User: The target is 50S ribosomal protein L7/L12 from Bombilactobacillus: MNKQQILNLLGLAYKAHCVISGQDLVLKSLKQRQVEFVFLASDLSTTFLKKITSILDQYQVSFTTDFSQAELSQAIGRLRKTIAITDQGFAKRFKELTMIN

The starting antibody Fv is: VH: QVQLVQSGAEVKKPGASVKVSCKGSGYTFTNYFIHWVRQAPGQRLEWIGEILDPNIYTKYNQKFKGRVTLTVDISASTAYMELSSLRSEDTAVYYCARTSSDPGVFAFDIWGQGTLVTVSS VL: DVVMTQSPLSLPVTPGEPASISCRSSQSLLDDDGDNYLNWYLQKPGQSPQLLIYGASNRFSGVPDRFSGSGSGTDFTLKISRVEAEDVGVYYCMQDYQRPYTFGQGTKVEIK

Predicted starting complex, target first:
């Protein structure tokens, strides 16, 4: 897995307006079925990670925890811990790049 | 040196198609969107669409959907815009442009030199 | 579509004097993070557009200090504190908030 390639692609998705962020807004958008993939910062609390990953599994939305808050924030130029991808094309590519089998 | 170099001017008949190329150099081509913008004589600039990779992300201005196809050849660092069913009002200078490299900056920082497409009977 | 309206459309200026160009959008360009998606480009005679200002108020690298942008939401202004001969051309505002991305009509700045 090339972390810099994935972070560059995240920056592009942000510039394309294909990103929403913030824990509350991501959860709201997930319930509205607007979310196709999620980045969860690796340094989020264990309690929140268990809660949000259970919800993501329920909605069958893929996610990754491979990136720290610092890495995600640098990629989009904003301080962010939770980033949701709303575009199917970007989401498909993120799934391919982050898949662990 | 970062640059976008476009193919030369074209003269076409109504009903024909035109394919304009845009070759990027001096940067990692696949890390940046290519946008297409046109300017008819005496008219404002008009956004046509954007592409990163047709298998990842392509969006069109609905005004042109059905007549415009954006593609890239990654190995050649070249983007293409093809416009079909040409009309006289499609006479314009067509530009390609790259999104800025700066995080959080959405504007177009590098533009091609423009390609004049003239549609006349 | 977001309609971008510039004023004035023609702006003859005397070198050394200030110039001001207005741009109004038909809807707000301000997002929930406080960013304005409004850019200014200059197209000099015979040239491609070049970026001057992004995000309403940020000068792009290499752009002289005499250029400044201001405004938020629906009302934006580009100012040139002291116009120079090389500043002639057509100035465009552009929104990149909502597709299709749209440009103003242009303001032609020329020496009188």
């Amino acid at each position: 897995m090339n972390k810099q390639q994935i972070l560059n692609l995240l920056g592009l998705a942000y510039k394309a307006h294909c990103v929403i962020s913030g824990q509350d807004l991501v959860l709201k958008s997930l319930k509205q079925r607007q979310v196709e993939f999620v980045f969860l910062a690796s340094d989020l609390s264990t309690t929140f990670l268990k809660k949000i990953t259970s919800i993501l599994d329920q909605y069958q939305v893929s996610f990754t925890t491979d990136f720290s808050q610092a890495e995600l924030s640098q990629a989009i130029g904003r301080l962010r811990k939770t980033i949701a991808i709303t575009d199917q094309g970007f989401a498909k590519r993120f799934k391919e790049l982050t898949m662990i089998n | 040196q970062v640059q976008l170099v476009q193919s030369g001017a074209e003269v076409k008949k109504p009903g024909a198609s035109v394919k304009v190329s845009c070759k990027g150099s001096g940067y990692t081509f696949t890390n940046y969107f290519i946008h297409w913008v046109r300017q008819a004589p005496g008219q404002r600039l008009e956004w046509i669409g954007e592409i990163l990779d047709p298998n990842i992300y392509t969006k069109y201005n609905q005004k042109f959907k059905g007549r415009v196809t954006l593609t890239v050849d990654i190995s050649a660092s070249t983007a293409y815009m093809e416009l079909s069913s040409l009309r006289s009002e499609d006479t314009a200078v067509y530009y390609c442009a790259r999104t800025s490299s700066d995080p959080g900056v959405f504007a177009f920082d590098i533009w091609g030199q423009g390609t004049l497409v003239t549609v006349s009977s | 579509d977001v309609v971008m309206t510039q004023s004035p459309l023609s702006l003859p200026v005397t070198p050394g004097e200030p110039a001001s160009i207005s741009c109004r959008s038909s809807q707000s360009l301000l997002d929930d993070d406080g960013d304005n998606y409004l850019n200014w480009y200059l197209q000099k005679p015979g040239q491609s557009p070049q970026l001057l200002i992004y995000g309403a108020s940020n000068r792009f690298s290499g752009v002289p200090d005499r250029f400044s942008g201001s405004g938020s939401g629906t009302d934006f202004t580009l100012k040139i504190s002291r116009v120079e001969a090389e500043d002639v051309g057509v100035y465009y505002c552009m929104q990149d908030y909502q597709r299709p991305y749209t440009f103003g009509q242009g303001t032609k700045v020329e020496i009188k």

Expert: All structures and changes in binding here are computed, not measured. Numbering is sequential along each chain, with H: and L: marking the binder's heavy and light chains and target residues unprefixed.

User: What's the verdict on H:proline 103 to tyrosine with H:phenylalanine 106 to aspartate? The proline grazes Gln74 and Gly77, and the phenylalanine rests against Tyr14, Lys15 and His17.

Expert: Unfavourable, with much weaker predicted binding than the start. No reliable pose emerges. Burying a carboxylate may be costly, but either mutation could be responsible.

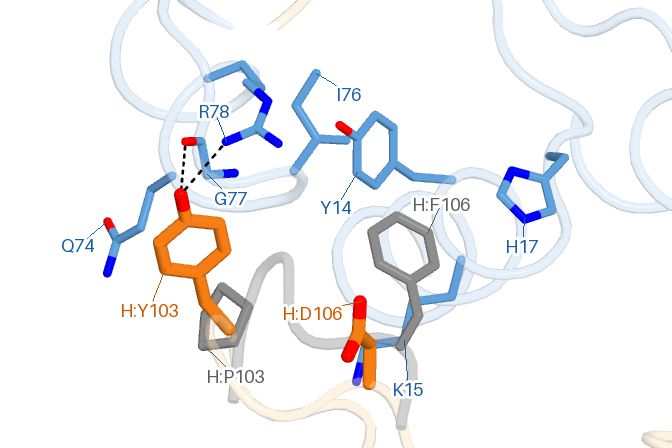
H:proline 103 to tyrosine and H:phenylalanine 106 to aspartate (old side chains gray, new orange) near target Tyr14, Lys15, His17 and Gln74 (blue). Dashes in these pictures mark polar contacts in a single prediction; the description keeps to bonds found in a majority of the models.

User: Where does H:tyrosine 57 to lysine stand? The tyrosine lies against Ala16, Cys18, Asp87 and Phe90.

Expert: Far behind the start in predicted binding, with no dependable structure. Lysine probably replaces the ring poorly on this largely nonpolar patch, despite Asp87.

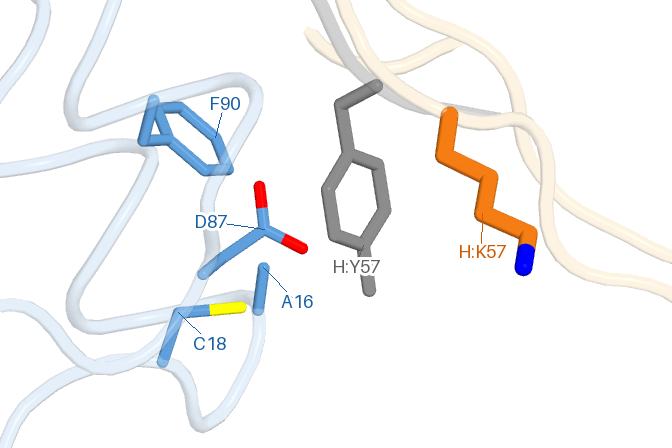
H:tyrosine 57 to lysine, with Ala16, Cys18, Asp87 and Phe90.

User: I'm deciding whether to order H:leucine 52 to phenylalanine with H:tyrosine 57 to leucine. Both original residues touch Phe90, and H:Leu52 also meets Leu12. Better or worse?

Expert: Worse; predicted binding drops sharply, and the pose is uncertain. Both replacements are hydrophobic, so shape probably matters too, though their effects can't be separated.

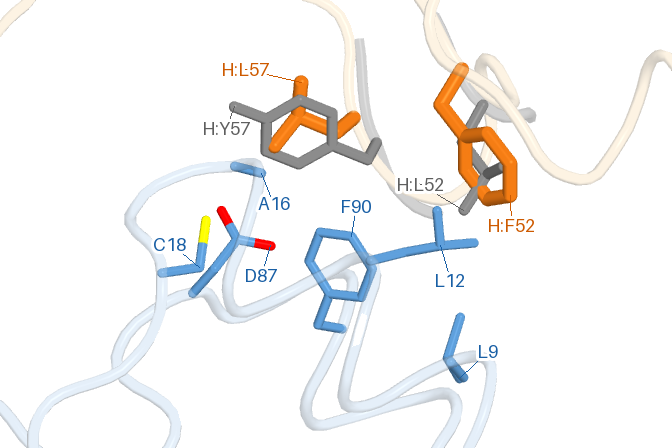
H:leucine 52 to phenylalanine and H:tyrosine 57 to leucine, around Leu12, Ala16 and Phe90.

User: What about H:tyrosine 32 to aspartate? This CDR-H1 tyrosine only brushes Leu12.

Expert: Unfavourable, with much weaker computed binding and no trustworthy pose. So light a contact doesn't explain the loss; the ring may support its own loop.

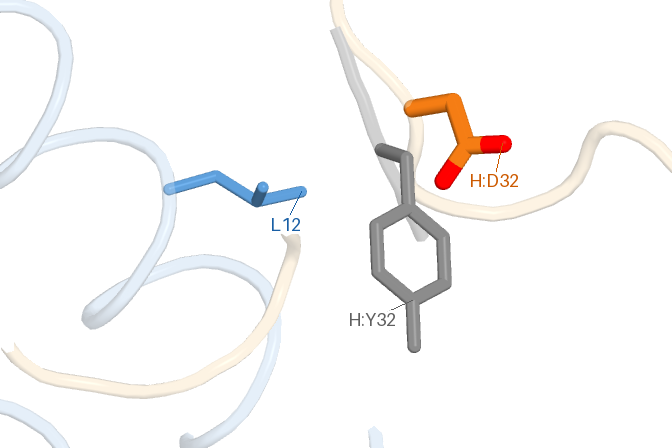
H:tyrosine 32 to aspartate, beside Leu12.

User: Where does H:leucine 52 to serine with L:arginine 99 to tryptophan stand? The leucine meets Leu12 and Phe90, and the arginine hydrogen-bonds to Ala16's backbone.

Expert: Far behind the start, as modelled. Its placement is unreliable, and lost packing, a lost hydrogen bond or added bulk could each contribute.

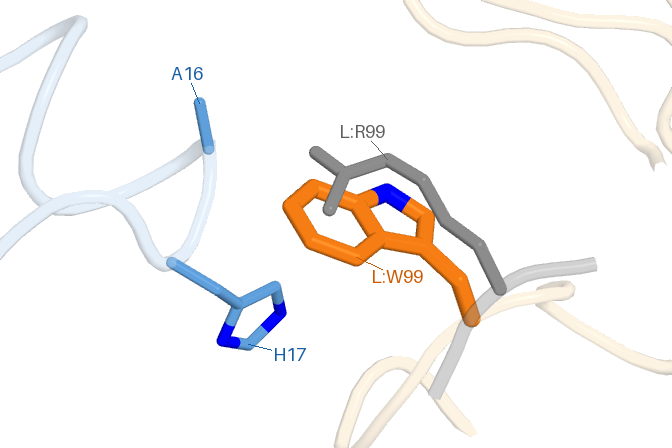
L:arginine 99 to tryptophan, with Ala16 and His17.

User: Does H:isoleucine 56 to methionine bind better or worse? The isoleucine, in CDR-H2, sits against Phe90 and Arg93.

Expert: Worse; predicted binding falls steeply. The new contacts are uncertain, but a compact, branched side chain may fit better than a long, flexible one.

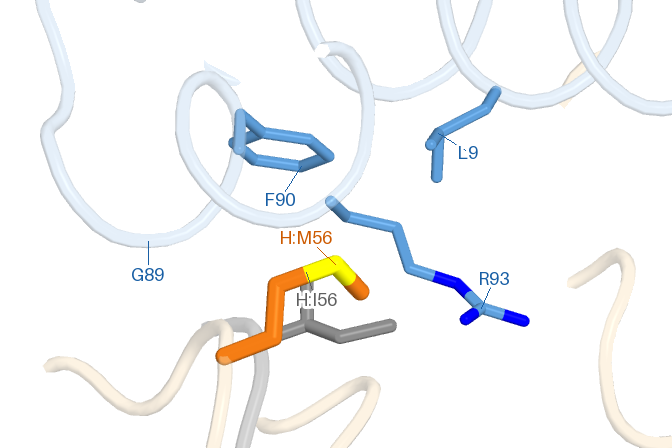
H:isoleucine 56 to methionine, near Gly89, Phe90 and Arg93.

User: What's the verdict on H:serine 100 to tryptophan, in CDR-H3? Its backbone hydrogen-bonds to Lys15.

Expert: Unfavourable, with weaker expected binding, so the start remains the best design so far. There is no clear pose; the bulky ring may distort the loop.

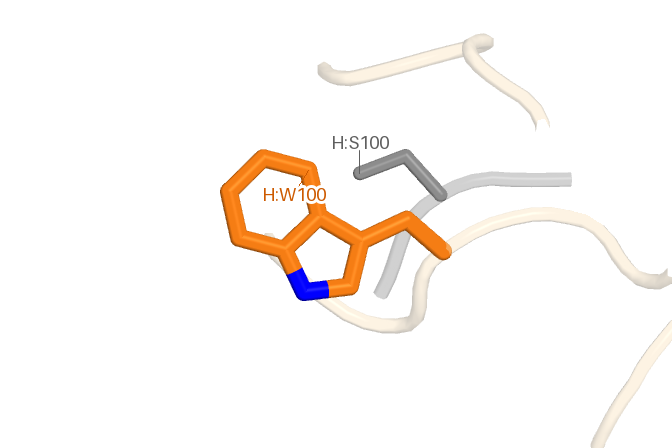
H:serine 100 to tryptophan, with no target residue close enough to draw.

User: Where does L:aspartate 32 to arginine stand? This CDR-L1 aspartate has no lasting target contact.

Expert: Ahead of the start in predicted binding, so it is carried forward. The arginine lies against Leu25, probably because its longer side chain spans a gap that aspartate cannot.

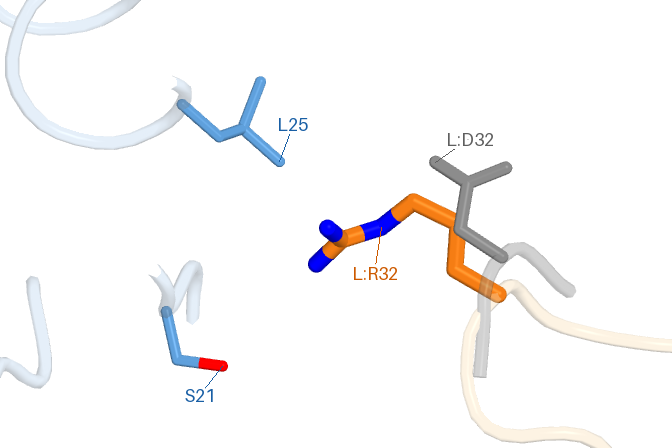
L:aspartate 32 to arginine, with Ser21 and Leu25.

User: Would changing that Leu25 contact, L:arginine 32 to glycine, be better or worse?

Expert: Worse; computed binding drops greatly, so arginine stays. No pose is convincing. Glycine has no side chain to offer Leu25 and may loosen the loop.

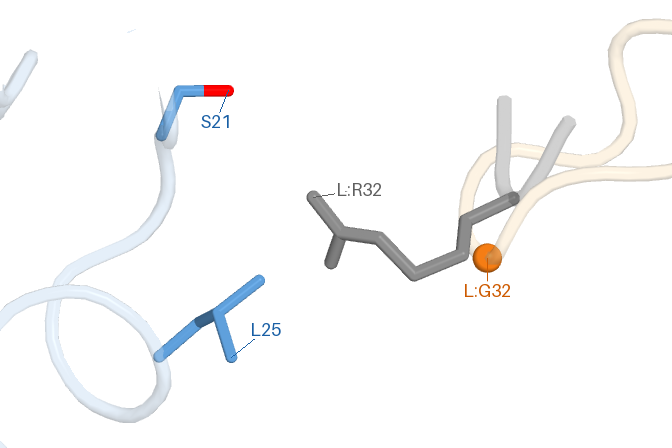
L:arginine 32 to glycine, with Ser21 and Leu25.

User: What's the verdict on H:valine 105 to tryptophan? The valine's backbone hydrogen-bonds to Lys15.

Expert: Unfavourable, with weaker predicted binding. Tryptophan only skims Lys15, suggesting that its bulk displaces the backbone. A new salt bridge from L:Asp33 to Arg78 apparently doesn't compensate.

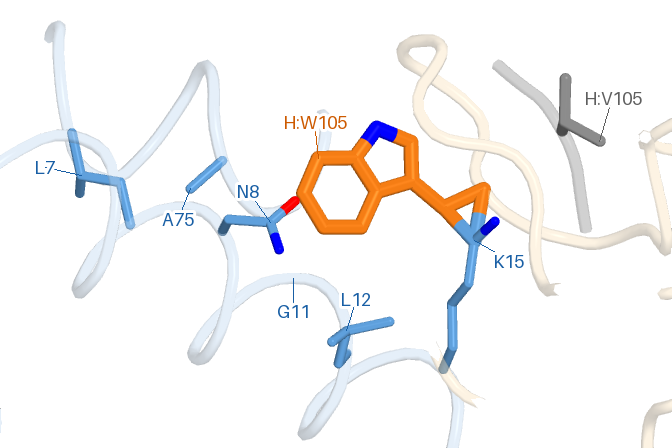
H:valine 105 to tryptophan, near Asn8, Leu12, Lys15 and Ala75.

User: Where does H:leucine 52 to serine stand alone, given the leucine's contacts with Leu12 and Phe90?

Expert: Behind the best design so far, by prediction. Serine holds neither residue, and the lost hydrophobic packing likely outweighs the bridge from L:Asp33 to Arg78, which appears here too.

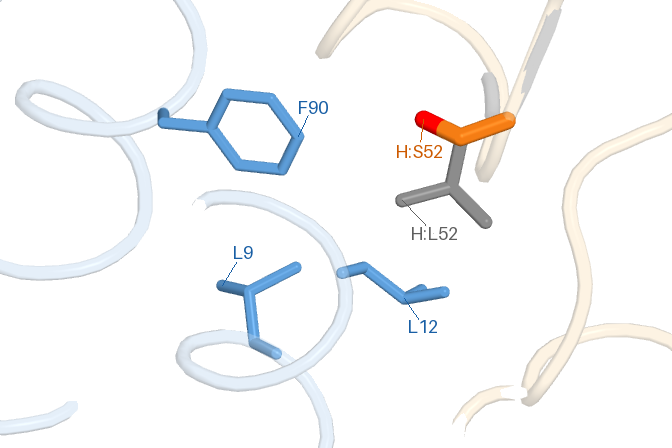
H:leucine 52 to serine, with Leu9, Leu12 and Phe90.

User: I'm considering H:proline 103 to tryptophan with L:tyrosine 37 to valine. The proline lightly contacts Lys15 and Gln74 through Gly77, and the tyrosine leans on His17. Better or worse?

Expert: Much worse in predicted binding, with no settled pose. A reshaped CDR-H3, lost His17 packing or both could explain it.

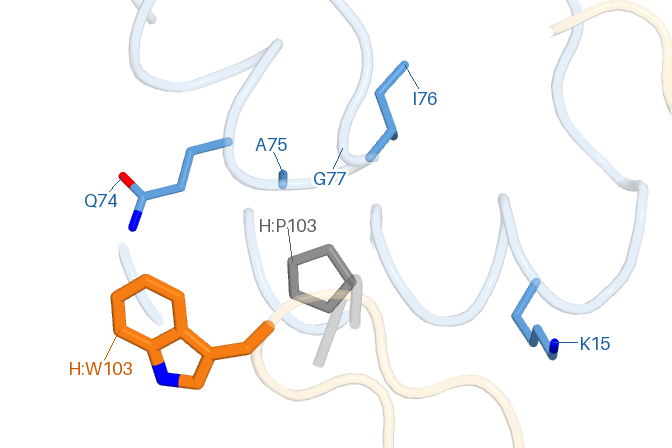
H:proline 103 to tryptophan, beside Lys15 and Gln74 through Gly77.

User: What's the verdict on H:tyrosine 57 to glycine? The ring covers Ala16, Cys18, Asp87 and Phe90.

Expert: Unfavourable: modelled binding weakens. Glycine makes no stable contact, and H:Asn31 loses its hydrogen bond to Asn8. The patch seems to need the broad ring.

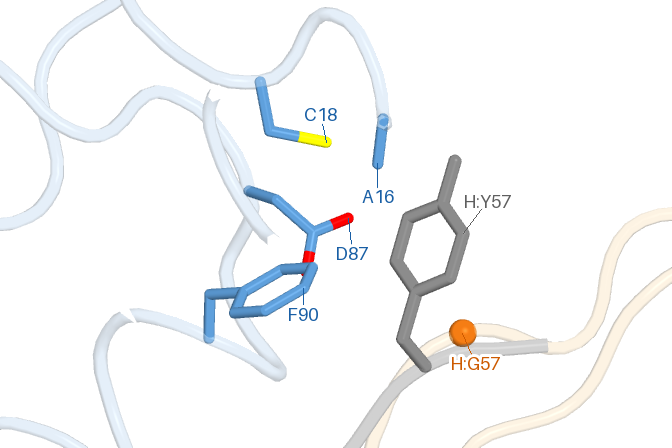
H:tyrosine 57 to glycine, with Ala16, Cys18, Asp87 and Phe90.

User: Where does H:isoleucine 56 to leucine with L:tyrosine 97 to phenylalanine stand? The isoleucine meets Phe90 and Arg93, while the tyrosine grazes His17.

Expert: Behind the best design so far in predicted binding. Leucine keeps both contacts and adds Gly89, phenylalanine still grazes His17, and H:Ser101's backbone gains a hydrogen bond to Lys15. However, H:Asn31 loses Asn8 and H:Tyr57 loses Asp87. Those losses may dominate, though neither mutation can be singled out.

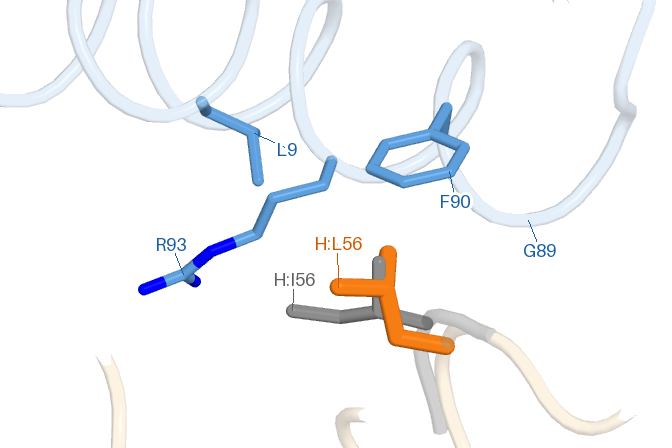
H:isoleucine 56 to leucine, near Gly89, Phe90 and Arg93.

User: Is H:phenylalanine 106 to leucine better or worse? In the best design so far, the ring rests on Lys15.

Expert: Better; predicted binding improves greatly, and the mutation is kept. Leucine touches Lys15 and His17. New hydrogen bonds join H:Gly104's backbone to Arg78 and to Ile76's backbone, and L:Tyr37 to Tyr14. Removing the rigid ring may let the loop settle closer.

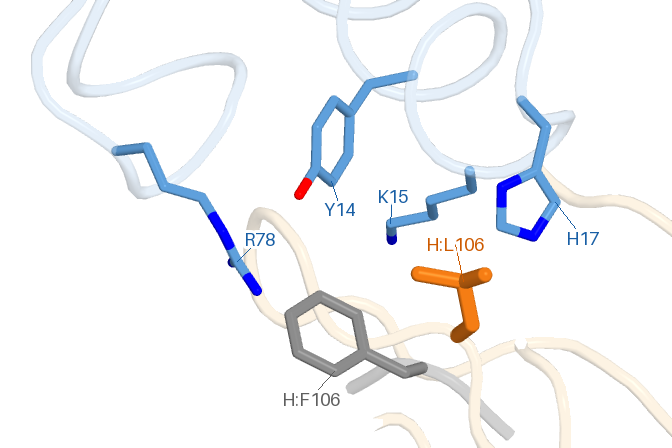
H:phenylalanine 106 to leucine, with Tyr14, Lys15, His17 and Arg78.

User: What's the verdict on H:leucine 106 to arginine with L:arginine 99 to tyrosine? The leucine contacts Lys15 and His17, and L:Arg99 bonds to Ala16's backbone.

Expert: Favourable: predicted binding improves, and both are carried forward. H:Arg106 keeps the packing and hydrogen-bonds to the backbones of Tyr14 and Lys15. L:Tyr99 retains the Ala16 bond while lying against Ala16 and His17.

Hydrogen bonds also form from H:Val105 to Lys15, L:Tyr37 to Arg78 and L:Tyr101 to His17, while H:Gly104 loses Arg78, and L:Tyr37 and L:Asp96 lose His17. Arginine plausibly suits the exposed carbonyls where the target's helix ends, but the credit can't be divided.

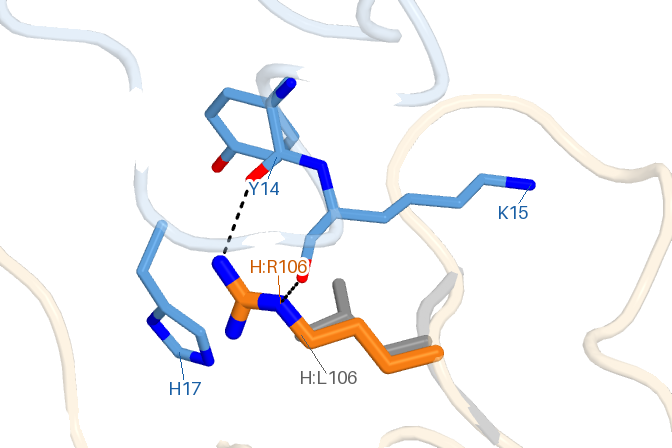
H:leucine 106 to arginine, with Tyr14, Lys15 and His17.

User: Where does H:arginine 106 to phenylalanine stand, given those bonds to Tyr14 and Lys15?

Expert: Far behind the best design so far, as computed. The ring contacts Tyr14, Lys15 and His17 but cannot donate hydrogen bonds. H:Val105 loses its Lys15 bond, though L:Asp96 regains His17. With L:Tyr99 unchanged, this isolates arginine's advantage over phenylalanine, probably its backbone bonding and flexibility.

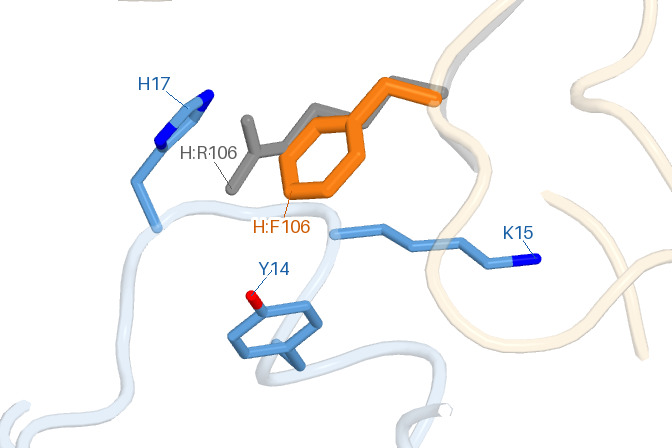
H:arginine 106 to phenylalanine, with Tyr14, Lys15 and His17.

User: I'm deciding whether to order H:aspartate 102 to isoleucine. Its backbone hydrogen-bonds to Lys15. Better or worse?

Expert: Neither; predicted binding is about the same, and aspartate stays. Isoleucine keeps the bond, presumably because it doesn't involve the side chain.

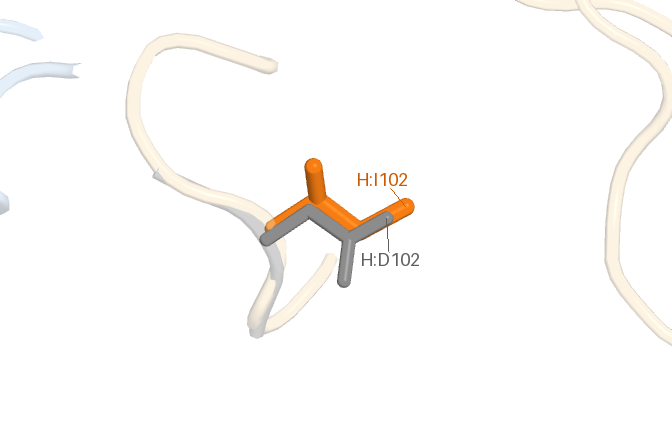
H:aspartate 102 to isoleucine, with no target residue near enough to show.

User: Which design is best overall?

Expert: The one with L:Arg32, L:Tyr99 and H:Arg106, predicted to bind far better than the start: VH: QVQLVQSGAEVKKPGASVKVSCKGSGYTFTNYFIHWVRQAPGQRLEWIGEILDPNIYTKYNQKFKGRVTLTVDISASTAYMELSSLRSEDTAVYYCARTSSDPGVRAFDIWGQGTLVTVSS VL: DVVMTQSPLSLPVTPGEPASISCRSSQSLLDRDGDNYLNWYLQKPGQSPQLLIYGASNRFSGVPDRFSGSGSGTDFTLKISRVEAEDVGVYYCMQDYQYPYTFGQGTKVEIK

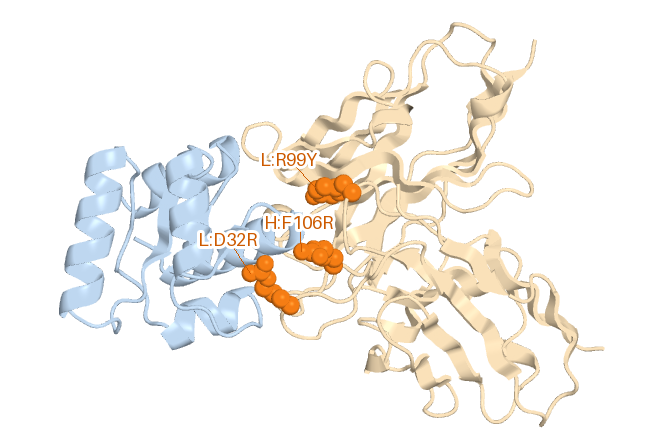
The final complex, with the target pale blue, the binder pale orange and side chains differing from the start as orange spheres.

User: What does this target want from a binder?

Expert: Around Leu12, Ala16 and Phe90, the predictions favour closely fitted hydrophobic side chains: aromatic H:Phe33 and H:Tyr57, and branched H:Leu52 and H:Ile56. Along Tyr14 to His17, they favour packing combined with hydrogen bonding, from H:Arg106 and the rings of L:Tyr99 and L:Tyr101, while L:Tyr37 bonds to Tyr14 and the CDR-H3 backbone holds Lys15 and Ile76. Long L:Arg32 gains a contact with Leu25 when introduced. Acidic L:Asp33 and L:Asp35 pair with Arg80 and Arg78, though no variant tests them.

The predictions tolerate isoleucine in place of H:Asp102. They argue against shrinking H:Leu52 or H:Tyr57, assuming hydrophobic residues are interchangeable in CDR-H2, replacing H:Tyr32 or H:Tyr57 with charged residues, putting tryptophan at H:Ser100 or H:Val105, and returning H:Arg106 to phenylalanine.